# A Minibinder for a Pectinatus VRR-NUC Domain-Containing Protein

Target, a VRR-NUC domain-containing protein from Pectinatus: MLERDLEHKFKKEVQKRLNAFVWKFVSPGIAGVPDRLVILPNGRCIFAELKKEGETLRPLQLYRRQQLQKMGMAVWVIDSNEKIREFINAYKV

Starting binder, 74 residues: GKESDEPVDNAVLLYTMFARAVSRKARRGPMTEKRIDKIAAQVERIMKEVLKREPGKSMRELVKIILAEVEAED

Folding the sequences together gives this model.
């Protein structure tokens, strides 16, 4: 599955099933940060990084995820349909 | 300590602050692409203005100023 197809499905399913908005963050020039912000109806926000199946976080992306997690932010890697389902199940009210 | 041993660097602090500010404003009305893009542009503009205006302040102080100005602008 192409990354573009996965990102379309992620946006469509998450917005529909969580009543959320998936926003593509326009990078301020910070390398390795996630490129999606999921805004839930209660105002909680979750970072997501889209990857092709079989791809993993590059070292800088992993470092940035660890830093964001220290700030109390959830950071998901979405690399499959199963991960989309897991994400939805995690945040379904 | 600048680029040395800090567990979370300033770029990540700003990125987290930006995301939280946008999300807080976004939930107060319809969550549409157009509106959220407008909010994000507003927050980014305020960030850039404060960072340029207050070069001698710590990042913690800058985040506080930015969030106050974002809130004041509604």
């Amino acid at each position: 599955m192409l990354e573009r197809d996965l990102e379309h499905k992620f946006k469509k399913e998450v917005q529909k099933r969580l009543n959320a908005f998936v926003w593509k963050f326009v990078s301020p020039g910070i390398a390795g940060v996630p490129d999606r912000l999921v805004i839930l109806p209660n105002g909680r926000c979750i970072f997501a990084e889209l990857k092709k199946e079989g791809e993993t976080l590059r070292p800088l992306q992993l470092y940035r995820r660890q830093q964001l997690q220290k700030m109390g932010m959830a950071v998901w890697v979405i690399d499959s349909n199963e991960k989309i389902r897991e994400f939805i199940n995690a945040y379904k009210v | 300590g600048k680029e040395s041993d800090e567990p979370v660097d300033n770029a990540v602090l700003l990125y987290t602050m930006f995301a939280r500010a946008v999300s807080r404003k976004a939930r107060r009305g319809p969550m549409t692409e157009k509106r959220i893009d407008k909010i994000a542009a507003q927050v980014e503009r305020i960030m850039k203005e404060v960072l340029k205006r207050e070069p001698g302040k710590s990042m913690r102080e800058l985040v506080k100023i930015i969030l106050a100005e974002v809130e004041a602008e509604d």

The site was a largely hydrophobic surface, formed by target strands bearing Phe21, Trp23, Leu37, Ile39, Cys45 and Phe47, a helix bearing Arg64, Gln67, Leu68 and Met71, and neighboring loops. The binder's first helix lay across it, while a connecting loop and the second helix covered the edge near target Phe21 and Trp23.

Every structure and binding outcome described here was predicted by computation, not measured. At each step, substitutions were made in the current lead, the best design so far, and judged against it.

## The charged rim and the hydrophobic center

Step 1 introduced D9W+E33F, and predicted affinity fell sharply. Binder Asp9 had formed a salt bridge with target Arg64, and binder Glu33 with target Lys11. Uncharged aromatic rings could replace neither bridge, a possible cause, although the variant was placed too uncertainly for its contacts to be read.

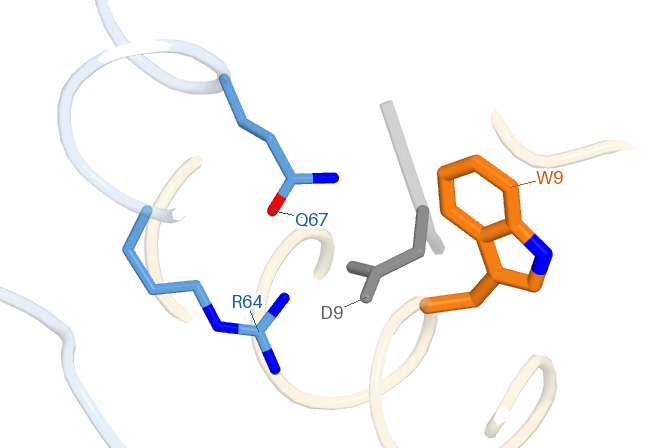
D9W near target Arg64 and Gln67, overlaid on the earlier pose, with the old side chain gray, the new one orange and target residues blue. Here and below, any dashes link polar atoms that lie close in one sampled model; a bond that most other predictions lack is treated as absent in the text.

Step 2, F18S+R20K, greatly weakened modeled affinity and gave no reliable binding geometry. Binder Phe18 had rested against target Trp23 and Phe25, while binder Arg20 hydrogen-bonded to the backbone of target Met71. Serine removed the ring and lysine kept the charge with less reach, so either could have contributed.

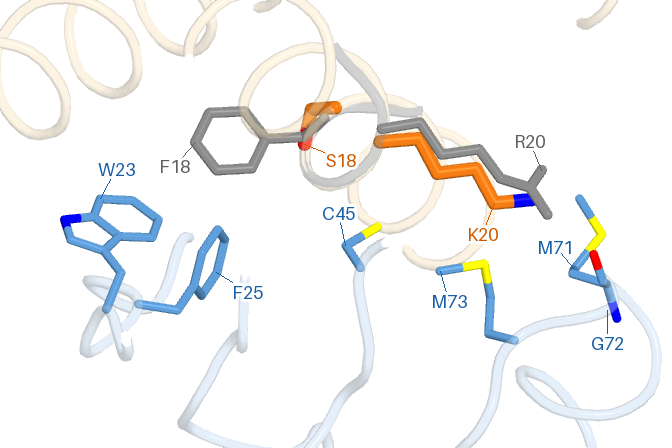
F18S+R20K overlaid on the earlier pose, near target Trp23, Phe25, Met71 and Met73.

Step 3 modeled E33Q+I36T, which appeared to impair binding severely. Both binder positions still touched target Phe21, but neutral Gln33 lost the bridge to target Lys11, and the smaller, more polar Thr36 no longer reached target Trp23 or Ile39. New contacts along the first helix evidently did not compensate.

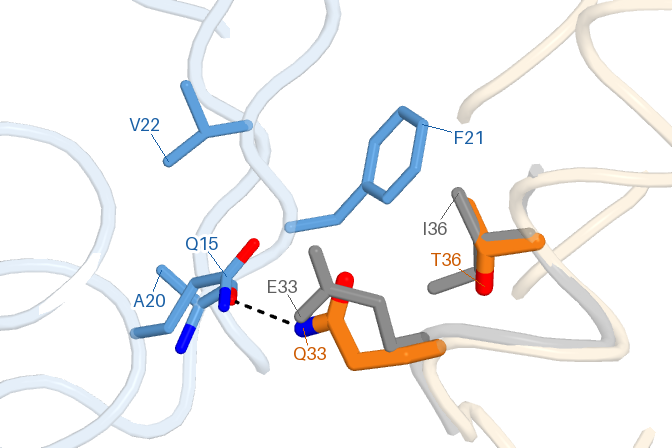
E33Q+I36T near target Ala20 and Phe21, with the old binder overlaid on the new pose.

In step 4, given F18Y+S23R, predicted binding dropped steeply, and the binder's placement became uncertain. Binder Ser23 had fitted against target Ile39 and Cys45, where a long, charged arginine may have lacked room. Tyrosine also added a hydroxyl to the ring at binder position 18, in mostly nonpolar surroundings.

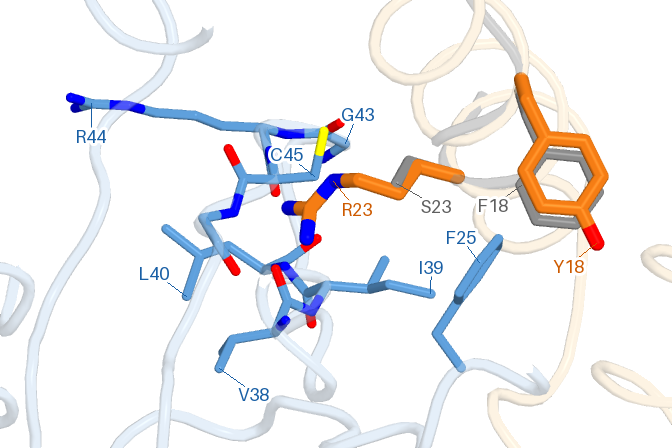
F18Y+S23R overlaid on the earlier pose, near target Phe25, Ile39 and Cys45.

When the binder carried F18Y+R20Y in step 5, computed affinity fell a long way, again without a dependable structure. Tyrosine at binder position 20 might not have reproduced arginine's hydrogen bond to target Met71. The recurrence of F18Y cast suspicion on that substitution, though it was never tested alone.

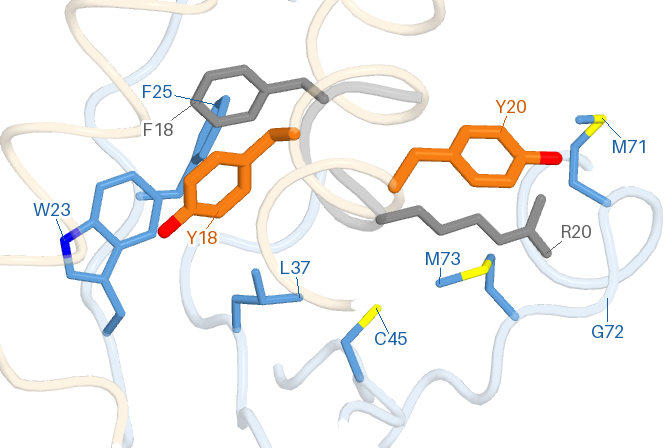
F18Y+R20Y overlaid on the earlier pose, near target Trp23, Phe25 and Met71.

## The target helix and the loops around the site

Step 6, V12I+I36M, weakened predicted affinity. Binder Ile12 kept valine's contacts with target Gln67 and Leu68 and added Arg64. Binder Met36, however, retained target Phe21 while losing Trp23 and Ile39, as threonine had, suggesting that isoleucine's shape mattered. The hydrogen bond from binder Arg20 also disappeared.

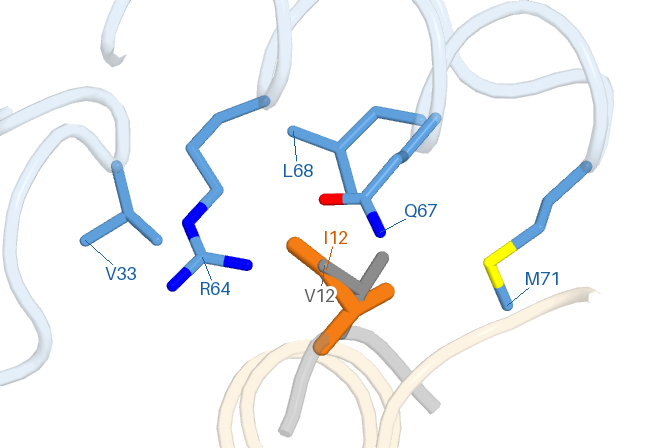
V12I beside target Arg64, Gln67 and Leu68.

Step 7 modeled D9H+Y15R, which appeared to impair binding greatly and left the pose unresolved. Binder Tyr15 had nestled among target Phe25, Ile30, Val33 and Phe47, hydrogen-bonding to the backbone of Pro34. Arginine brought a charge to that greasy pocket, while histidine removed the binder's acidic partner for target Arg64. Either may have been costly.

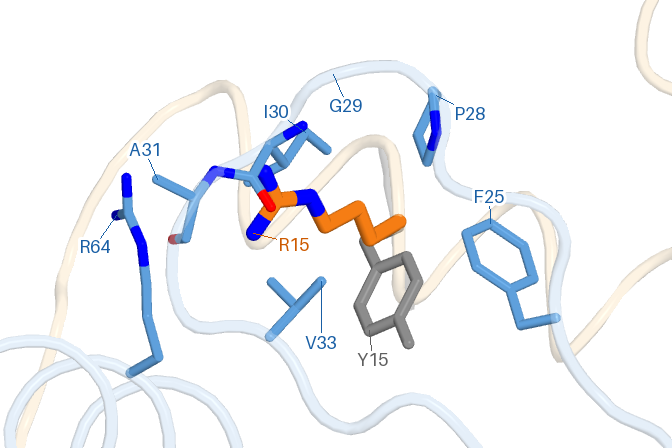
Y15R overlaid on the earlier pose, near target Phe25, Ile30 and Val33.

In step 8, given Y15H+M31L, predicted binding stayed about level. Binder His15 kept tyrosine's packing partners without the hydrogen bond, suggesting that this bond was dispensable. Binder Leu31 held target Ile39 but gave up methionine's contacts with Ala20 and Phe21. New packing by binder Phe18 and Val22 may have offset the losses, but the current lead was retained.

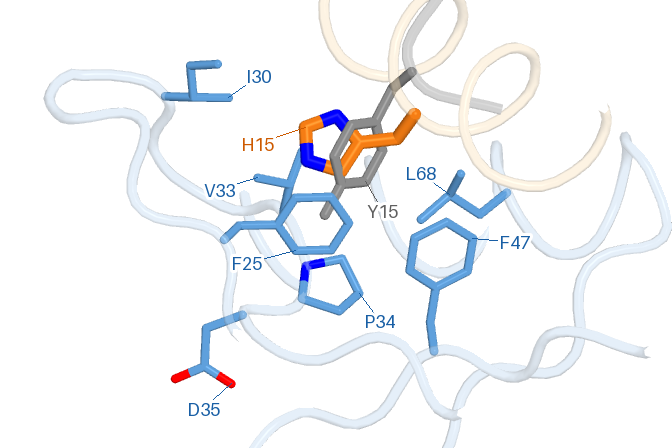
Y15H among target Phe25, Ile30, Val33 and Phe47.

When the binder carried E6A+R27D in step 9, modeled affinity fell. Binder Glu6 had only brushed target Tyr63, and alanine made no lasting contact. Binder Arg27 had lain against target Gly43, whereas the shorter, oppositely charged aspartate merely grazed Asn42 and Gly43. Reduced reach, or the loss of target Ile30 contacts elsewhere, may have contributed.

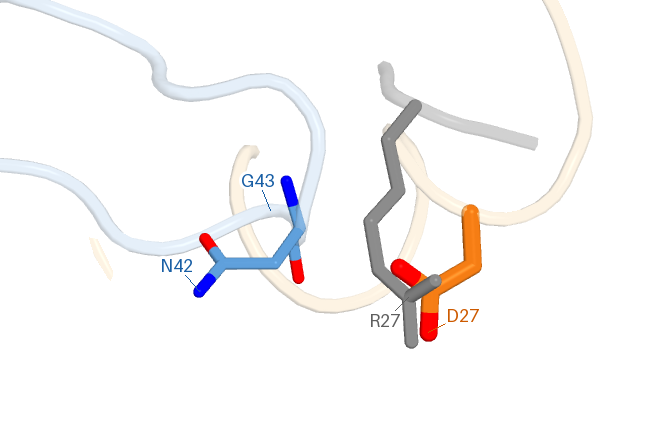
R27D near target Asn42 and Gly43, with the old binder overlaid on the new pose.

Step 10, Y15I+E33L, weakened predicted affinity drastically, leaving no trustworthy arrangement. Branched isoleucine may have fitted poorly where the flat ring of binder Tyr15 had met target Phe25 and Phe47. Leucine at binder position 33 also ruled out the salt bridge to target Lys11.

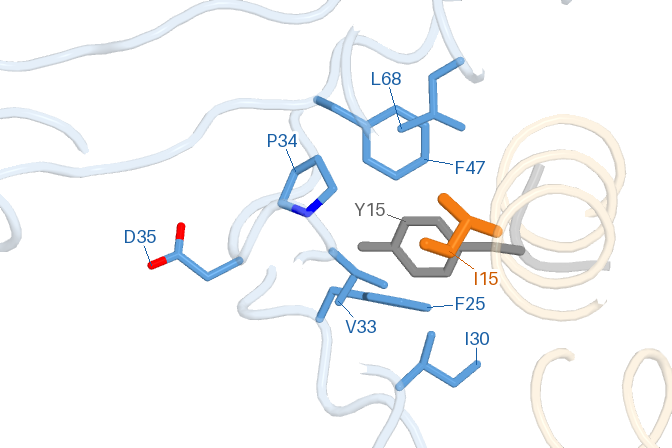
Y15I among target Phe25, Ile30, Val33 and Phe47.

Step 11 modeled Y15A+R20I, which appeared to leave binding roughly unaffected, so neither substitution was kept. Binder Ala15 touched only target Phe47, and binder Ile20 kept target Met73 but lost the hydrogen bond to Met71. The pose shifted, bringing binder Phe18 against target Leu37 and binder Val22 against target Ile39. This resettling may have made up for the missing ring.

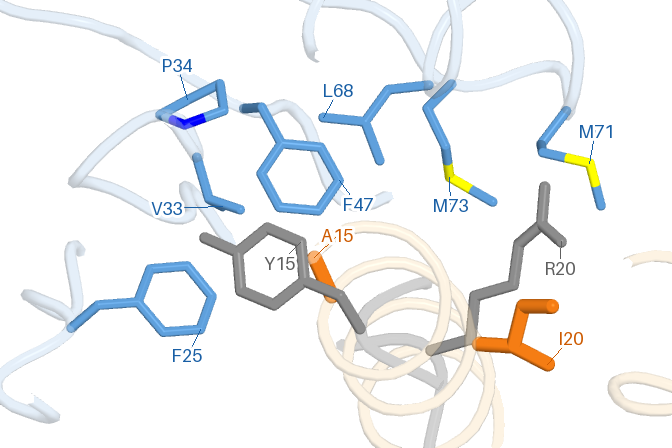
Y15A+R20I near target Phe47, Met71 and Met73.

## The strand surface and its aromatic neighbors

In step 12, given T32L+E33N, computed binding dropped markedly, with no credible pose. Binder Thr32 had made only glancing contact with target Phe21, and asparagine at binder position 33 lacked the charge to pair with target Lys11. Every replacement of Glu33 had accompanied a large loss, though always alongside another substitution.

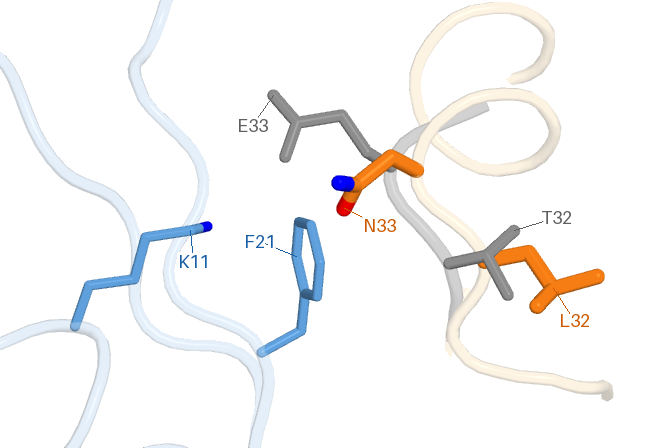
T32L+E33N overlaid on the earlier pose, near target Lys11 and Phe21.

When the binder carried S4G+A40L in step 13, predicted affinity rose, and this variant became the current lead. Binder Ala40 had touched target Trp23, and leucine extended that contact to Ile39, plausibly filling hydrophobic space. Binder Gly4 only skimmed target Tyr63, where serine had made no stable contact, but its share of the gain could not be separated. Elsewhere, binder Ser23 gained a hydrogen bond to the backbone of target Gly43, while binder Tyr15 lost its bond to target Pro34.

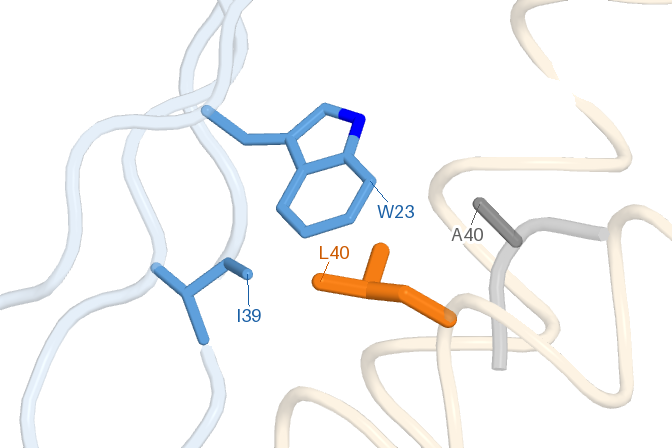
A40L beside target Trp23 and Ile39.

Step 14, E6I+Y15W, left modeled affinity essentially as it was and was not carried forward. Binder position 6 traded contact with target Tyr63 for Ile30. Binder Trp15 kept target Phe25, Val33 and Phe47 and also reached Ile30, so the pocket accepted a larger ring without apparent benefit.

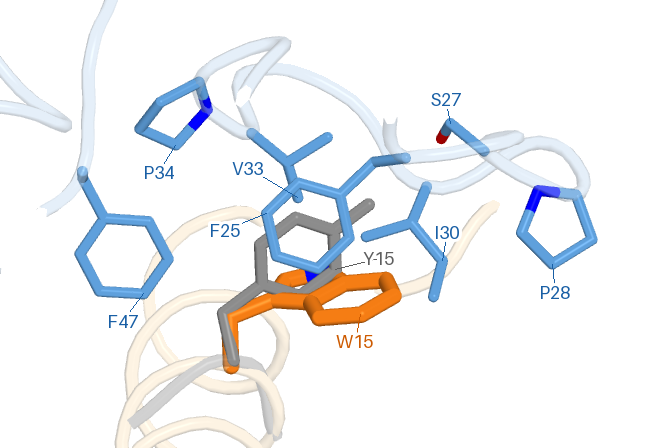
Y15W among target Phe25, Ile30, Val33 and Phe47.

Step 15 modeled Y15A+A26V, which appeared to enhance binding, and both substitutions joined S4G+A40L in the current lead. Binder Ala15 lost target Phe25 but kept Val33 and Phe47. Binder Ala26 had scarcely reached target Gly43, whereas valine pressed against both Gly43 and Ile39, and binder Met31 gained target Leu40. Better filling around Ile39 was a plausible explanation, although neither substitution was isolated.

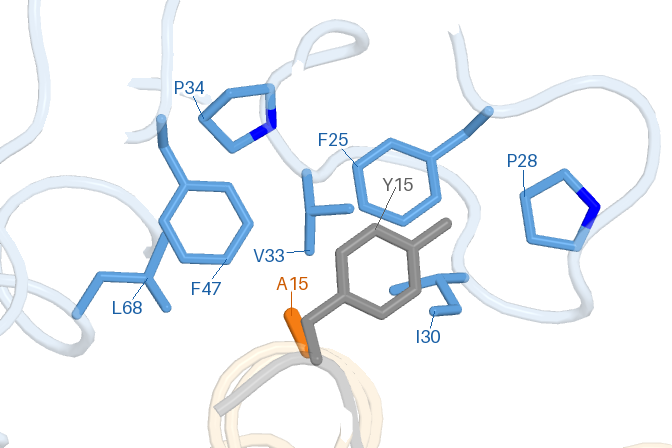
Y15A near target Phe25, Val33 and Phe47.

In step 16, given F18H+R35Q, predicted binding dropped heavily, and no convincing complex emerged. Binder Arg35 had made no persistent target contact, whereas binder Phe18 had lain against target Trp23, Phe25 and Leu37. The smaller, more polar histidine was therefore the likelier cause, though an effect of R35Q on the binder's fold remained possible.

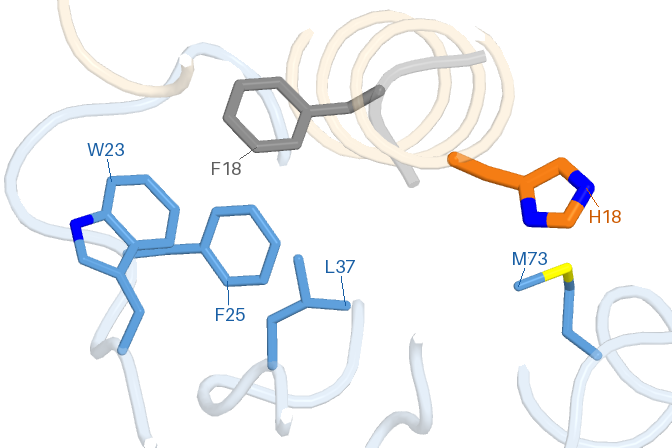
F18H overlaid on the earlier pose, near target Trp23, Phe25 and Leu37.

When the binder carried F18H+R20I in step 17, computed affinity fell sharply, and its position was again uncertain. Isoleucine could not supply binder Arg20's hydrogen bond to target Met71, but R20I had been tolerated in step 11, in a different background. Suspicion thus fell mainly on the loss of binder Phe18.

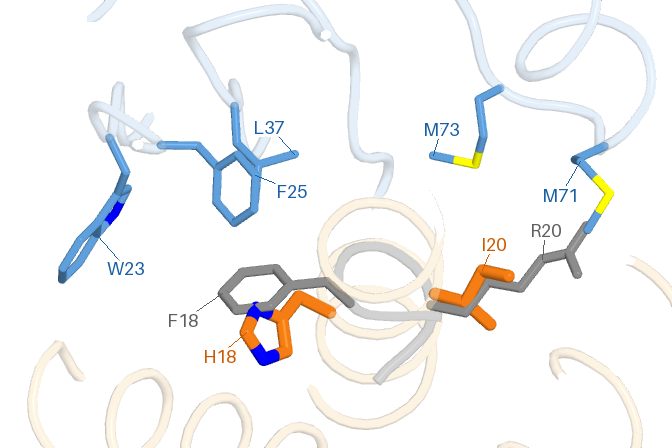
F18H+R20I near target Trp23, Phe25, Leu37 and Met71.

## The whole interface

The best design came from step 15 and carried S4G+Y15A+A26V+A40L. It was predicted to bind better than the starting binder, with a confidently modeled interface.

Final binder: GKEGDEPVDNAVLLATMFARAVSRKVRRGPMTEKRIDKILAQVERIMKEVLKREPGKSMRELVKIILAEVEAED

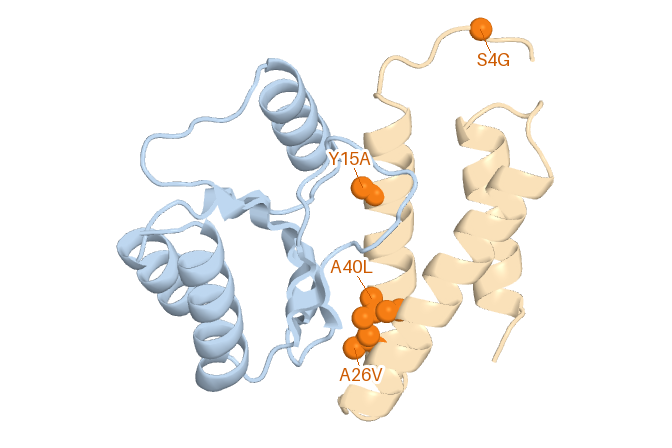
The final complex, with the target pale blue, the binder pale orange and the side chains that differ from the start as orange spheres.

The predictions favored a hydrophobic center, with binder Phe18 against target Trp23, Phe25 and Leu37, and binder Val12 and Thr16 along the target helix. They also favored fuller aliphatic side chains around target Ile39, supplied by binder Val26 and Leu40 alongside Met31. Binder position 15 was permissive, accepting alanine, histidine or tryptophan in place of tyrosine, although the pairs containing arginine or isoleucine there fared poorly.

At the rim, the favored design paired binder Asp9 with target Arg64, and hydrogen-bonded binder Arg20, Ser23 and Arg27 to the backbones of target Met71, Gly43 and Asn42, respectively. Binder Glu33 and Ile36 seemed worth keeping against target Phe21, although the final model lacked the bridge to target Lys11, leaving the reason for glutamate uncertain.

Since every substitution was tested in a pair, the cautions were inferences. The predictions argued against more polar replacements for binder Phe18, removal of the acids at 9 and 33, a bulky charged residue at 23, an acid at 27, and threonine or methionine at 36.